Interviewer: What surface does this binder cover?

Designer: A patch made mostly of loops on chitooligosaccharide deacetylase from Alphaproteobacteria, where histidines and hydrophobic side chains lie among charged ones. The binder is a helical minibinder of 90 residues. Its structures and binding effects, however plausible, are computed rather than measured.

Interviewer: The target sequence is: MPRTSEKPVTLSFDNGPHPEVTPLVLDVLARHDIRTTFFVVGQKLVENLDVARRARDEGHWIGNHTWSHSHPFREKGDAAFVASEIDRTQSAIGALAHDDKLFRPYGGAGRRDGALNSVAAEHLRKHRFTCVMWNSVPGDFRDAVGWPDTARRQISEIDWPLVVLHDIHGDAMTRLDRFVSTLKDEGYSFRQELPASTIVIQRGQPTEALGGVLAN

The starting binder, our first incumbent, is: PAFTGLTLEEFARQARKLMRELRRRPGSADLRDQFLQALRQNSDKLAKLFSIAADPKESERARREAARIVRDAEELYEENGGRGIDEVFL

Predicted structure:
């Protein structure tokens, strides 16, 4: 059990790797002795393998965020597309993969009409993936200046926040260092572990949370 | 696909063209698919346009142009079956 005074927070980064922004993020995380998870888009990964390798070497986990980031599975969810988007990316991750085969689906907006359809869920279960969602969305992609304040408000309301940020082109991640410093000053402890409440499939086994993200 | 490898300026130009064509042919599944794909494959350029629109250090002209593109994109994304443009990033 964690210490009773510990206030955990887990960071994660989607849609990378980016040749300039991802290294900036890695530099900040190293200064603060923080390890996270990067959910990579396969098309970006194959263009930036050196950056992903650095992330793995520095102790971060590499997860799968589909090949193309082109269609949520509720819109294009046939078995061939699902398998291609997931498996092509997992093959490209290769030896960089976490043993649990971490995956975060594209387009997880609503729980009822969520990020997975039955075909995608079956594929993830059959191939023993761990499907990870999130519970804090600061909107760094929309608000490069204000996202840290938004994140702090969201984090204060969640027992164990899993924050999704984006290591993509733009200026949002230039504020990461101050954000981390502020949270440390407020008594938060940065964890690499992914909160159980955000895991909808674990090593192929559905959790209680799966029903909330499954579209039918 | 035609929308990979674009600069910010090329993306902005292509997005405006697609949005104009989609408004002229509002039932076109092909134009809708091209539009959704252009946004989803260039989420980083879209994020940069959001940033420019809000950045007081950018010229008034640049802010206004970026704001118009992102506003039009948000409207058309929802009109064409999207759940709100933030979905493009998630």

Each round is judged against the incumbent, the best design so far. What is the predicted binding consequence of Gln37→Val/Arg40→His?

Designer: Decline. Both sit in helix 2. Histidine keeps arginine's packing against target Ser70, Pro72 and Tyr106 and its hydrogen bond to that tyrosine, but loses the salt bridge to target Glu75. Position 37 only grazes the target either way, so the shorter, mostly neutral histidine is the likelier cause.

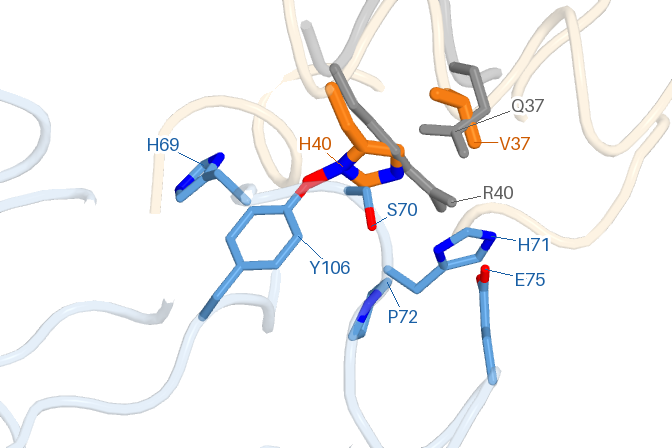
Gln37→Val/Arg40→His, with old side chains gray, new ones orange and target residues blue, including Ser70, Glu75 and Tyr106. Dashes in these pictures mark polar contacts in a single prediction; the text goes by what most predictions agree on, which may be fewer bonds.

Interviewer: Does Asp44→Lys hurt binding?

Designer: Yes, it is predicted to hurt badly. The aspartate in helix 3 only brushes target Ile168 and His169, yet with lysine the binder cannot be placed reliably. Charge reversal may matter, but those light contacts don't explain the loss.

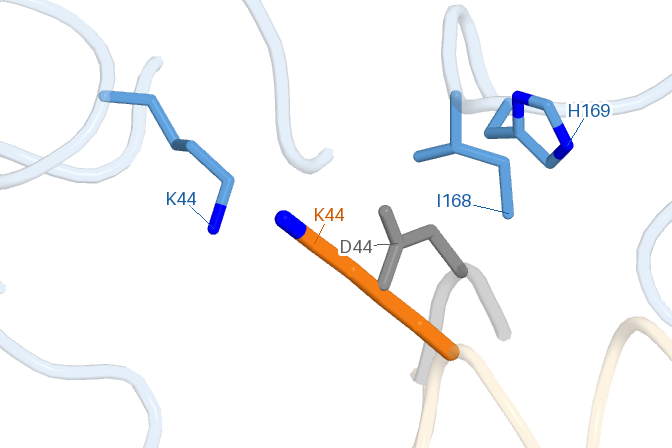
Asp44→Lys beside target Lys44, Ile168 and His169.

Interviewer: If the incumbent acquires Ala2→Asp/Ser43→Pro, which way does binding move?

Designer: Sharply upward, in the prediction, making this the new incumbent. Loop position 2 has no lasting contact either way. In helix 3, serine skims target Asn15, whereas proline rests against target Ile168. Binder Ala47 gains packing and a backbone hydrogen bond with target His169, binder Lys48 stops packing there, and binder Gln37 settles against target His71. Proline may steady the start of its helix, though neither substitution is tested alone.

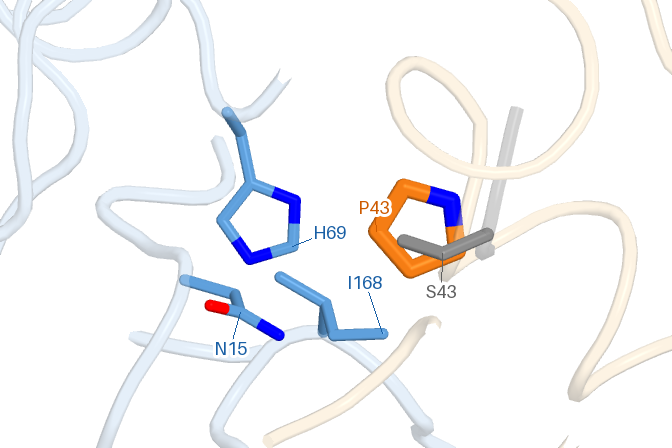
Ser43→Pro with target Asn15, His69 and Ile168.

Interviewer: Does Arg40→Ile/Val88→Leu help or hurt?

Designer: It hurts predicted binding greatly. Isoleucine loses arginine's whole network with target His69, Ser70, Pro72, Glu75 and Tyr106, and the binder shifts on the surface. Position 88 in helix 5 stays in marginal contact. The site probably needs arginine's reach and charged, hydrogen-bonding tip.

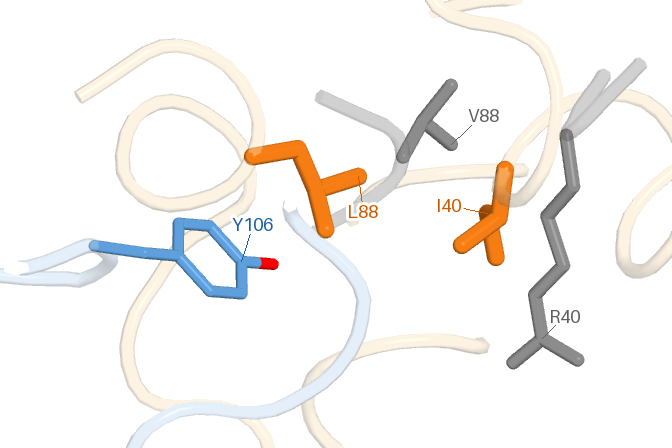
Arg40→Ile/Val88→Leu near target Tyr106, with the old binder overlaid on the new pose.

Interviewer: Would Arg83→Leu/Phe89→Gln outcompete the incumbent?

Designer: No, it is expected to lose heavily, and no dependable binding arrangement emerges. In the incumbent, loop residue Arg83 forms a salt bridge with target Asp113. Binder Phe89, in helix 5, lies against target Phe141 and His166 while its backbone hydrogen-bonds to target Asn15 and His166. Losing the ring may unseat that backbone, but either substitution could contribute.

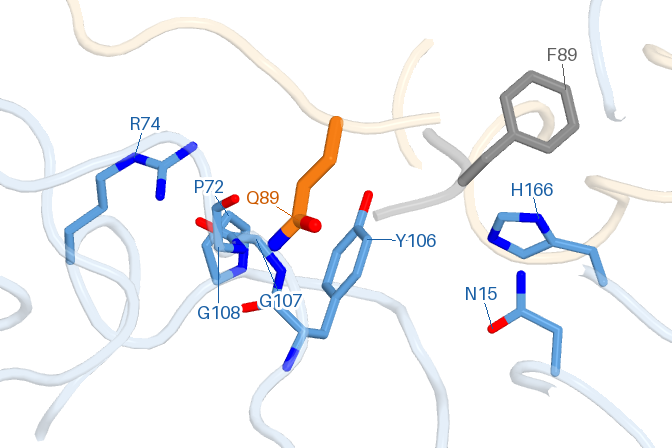
Phe89→Gln overlaid on the earlier design's pose, with target Asn15, Tyr106 and His166.

Interviewer: Give me a verdict on the predicted effect of Gln37→Val alone.

Designer: Improvement. Packing moves from target His71 to target Ser70, and the backbone of binder Glu87 gains a hydrogen bond to target Tyr106. Compact valine may fit this loop better, and it joins the incumbent. That also points to Arg40→His as the first round's problem, although the background now differs.

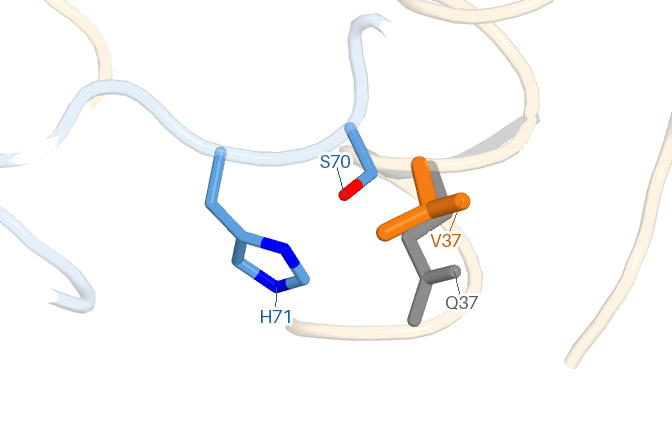
Gln37→Val beside target Ser70 and His71.

Interviewer: Is Asp33→Pro/Val37→Phe harmful to binding?

Designer: Yes, the computed loss is large. Proline removes aspartate's hydrogen bond to target His71 and may strain helix 2. Phenylalanine reaches both target Ser70 and His71, but binder Arg40 and Gln41 lose hydrogen bonds nearby. Either the ring's bulk or the proline could be disturbing them.

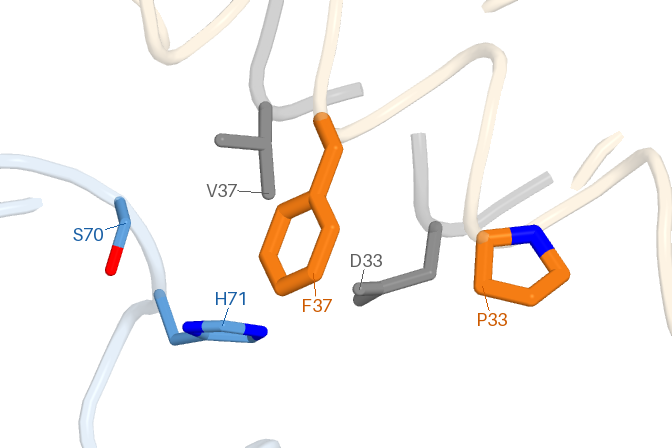
Asp33→Pro/Val37→Phe with target Ser70 and His71.

Interviewer: Suppose the incumbent takes on Asp33→Tyr/Glu87→Arg. Where does binding go?

Designer: Steeply downward, by prediction. Tyrosine gives up the hydrogen bond to target His71. In helix 5, glutamate's salt bridge with target Arg74 becomes a meeting of two positive charges, although the new arginine does pack against target Ala109. The lost bond and the repulsion are both plausible costs.

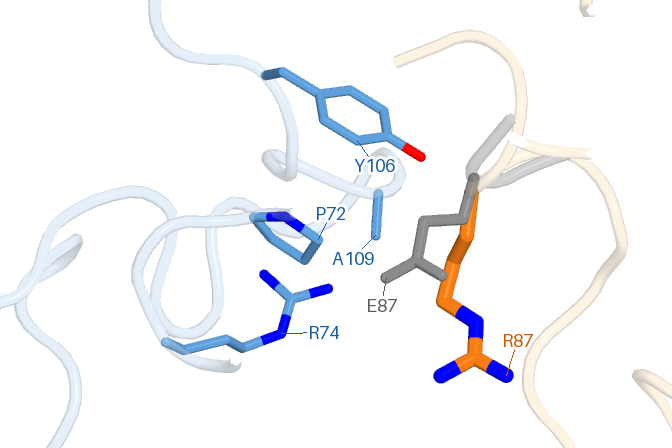
Glu87→Arg among target Pro72, Arg74, Tyr106 and Ala109.

Interviewer: Does Arg83→Ala/Asp86→Glu help or hurt?

Designer: Neither; modelled binding is about the same, so the incumbent stays. Alanine drops the salt bridge to target Asp113, but also removes a positive charge beside target Arg74, perhaps an even trade. In helix 5, glutamate keeps aspartate's packing against target Phe141 without its salt bridge to target Arg142. Neither bridge appears essential.

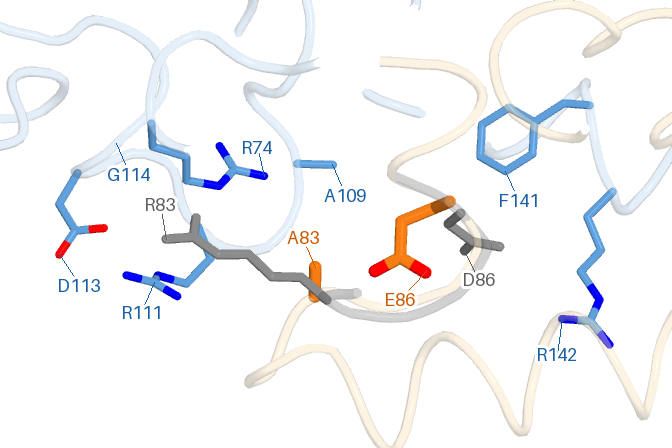
Arg83→Ala/Asp86→Glu with target Arg74, Asp113, Phe141 and Arg142.

Interviewer: Would Leu90→Ile beat the incumbent to the target?

Designer: Plausibly not; they are predicted to be evenly matched. Either residue at the binder's tail nestles against target Val137 and makes a backbone hydrogen bond with target Gly107. Isoleucine adds contacts with target Gly108 and Ala109 to no evident benefit. Similar size and hydrophobicity seem to suffice, and leucine stays.

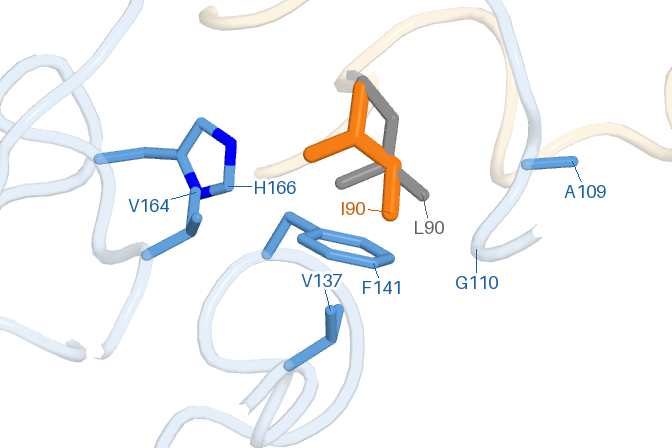
Leu90→Ile near target Ala109, Val137, Phe141 and Val164.

Interviewer: Sum up the prediction for Arg83→Tyr.

Designer: Neutral. Tyrosine leans against target Arg74 and Arg111, giving up the interactions with target Asp113. An aromatic ring can lie comfortably beside arginines without repelling them, which may offset the lost salt bridge. The incumbent keeps arginine.

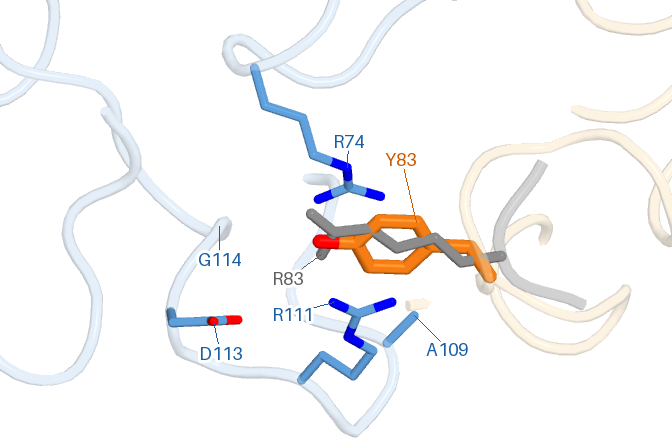
Arg83→Tyr beside target Arg74, Arg111 and Asp113.

Interviewer: Does Glu87→Asp hurt?

Designer: No, predicted binding is essentially unchanged, and glutamate is retained. With the shorter acid, both the salt bridge to target Arg74 and the backbone hydrogen bond to target Tyr106 disappear. Losing that bridge therefore seems insufficient to explain Asp33→Tyr/Glu87→Arg, leaving the new arginine or the change at binder position 33 as likelier causes.

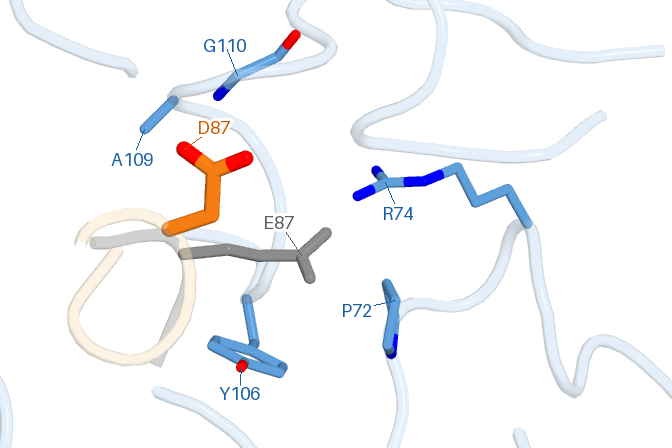
Glu87→Asp with target Arg74, Tyr106 and Ala109.

Interviewer: If Ser51→Asp/Leu90→Arg enters the incumbent, which direction does binding take?

Designer: Far downward, the prediction suggests, with the binder's placement left uncertain. Binder Ser51, in helix 3, hydrogen-bonds to target His169 and Asp171, so aspartate there could set acid against acid. Arginine would bring a charge to leucine's hydrophobic spot beside target Val137. Either mismatch might be responsible.

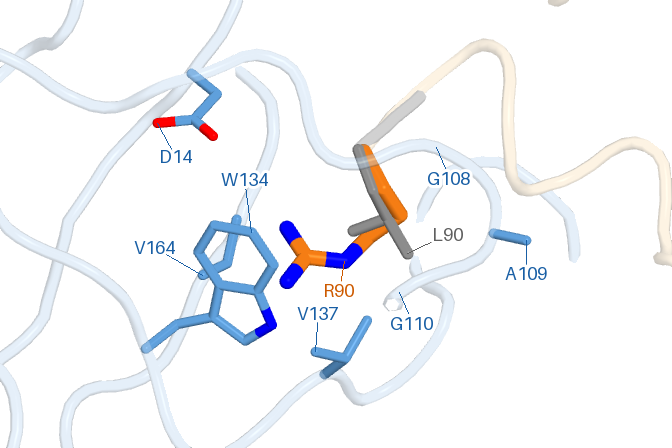
Leu90→Arg among target Asp14, Trp134, Val137 and Val164.

Interviewer: Is Val37→Tyr/Lys48→His a help or a hindrance?

Designer: A major hindrance to computed binding. Histidine exchanges lysine's salt bridge with target Asp171 for packing against target His169. Tyrosine spreads over target Ser70 and His71, while binder Asp33 and Ala47 lose their hydrogen bonds to the target. Both aromatic replacements at position 37 accompany large losses, which suggests crowding, but each comes with a second substitution.

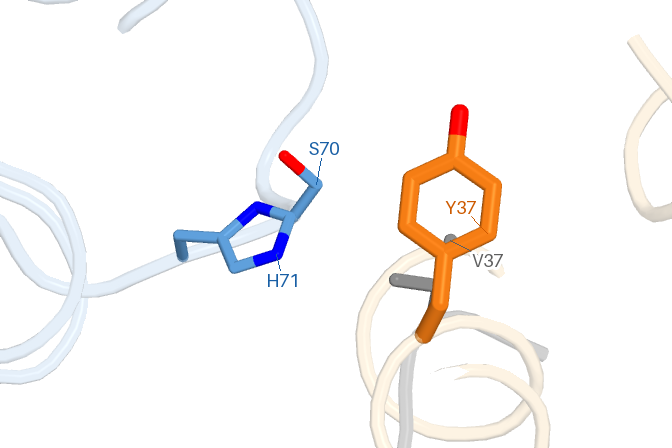
Val37→Tyr beside target Ser70 and His71.

Interviewer: Would Glu78→Arg/Arg83→Tyr outcompete the incumbent?

Designer: Probably not; their predicted binding is about level, so neither substitution is kept. Position 78 in helix 4 has no persistent target contact with either charge. Tyrosine lies against target Arg74, Ala109 and Arg111, keeping a hydrogen bond to the backbone of target Asp113 but losing the salt bridge. Again, position 83 looks tolerant.

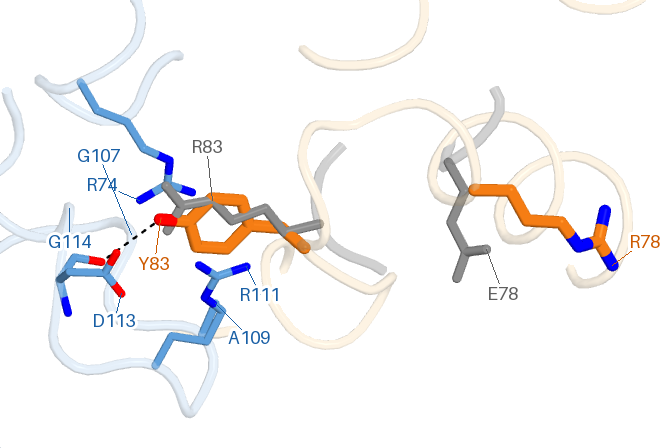
Glu78→Arg/Arg83→Tyr with target Arg74, Ala109, Arg111 and Asp113.

Interviewer: Which design ranks best overall?

Designer: The one carrying Ala2→Asp/Gln37→Val/Ser43→Pro. It is predicted to bind far better than the start, with a confidently modelled interface.

Its sequence is: PDFTGLTLEEFARQARKLMRELRRRPGSADLRDQFLVALRQNPDKLAKLFSIAADPKESERARREAARIVRDAEELYEENGGRGIDEVFL

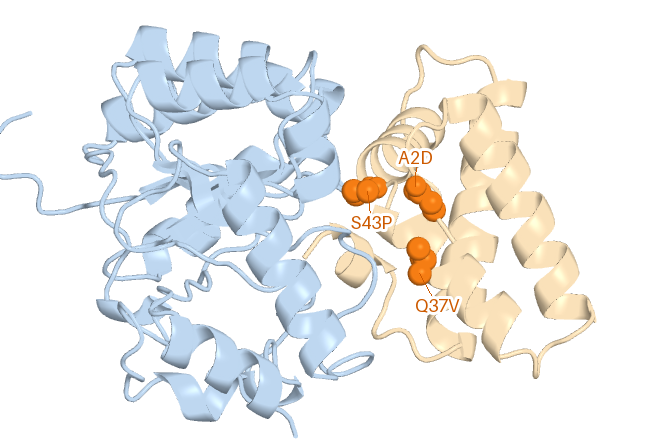
The whole final complex, target pale blue and binder pale orange, with the side chains from Ala2→Asp/Gln37→Val/Ser43→Pro as orange spheres.

Interviewer: What does this target want from a binder?

Designer: In helix 2, the predictions favor long, positive Arg40, reaching target Glu75 and Tyr106, and compact Val37 against target Ser70. They also favor binder Pro43, tested only alongside Asp2. Its packing against target Ile168 does not persist in the final design, so any benefit may come from backbone shape.

Paired substitutions suggest, less firmly, keeping the binder's hydrogen-bonding Asp33 and Ser51, positive Lys48, aromatic Phe89, and leucine or isoleucine at 90. Binder positions 78 and 83 look permissive, and either acid seems acceptable at 86 and 87.

The predictions argue against lysine at binder position 44 and, with the same caution about pairs, against histidine or isoleucine at 40, bulky rings at 37, an acid at 51, and arginine at 87 or 90.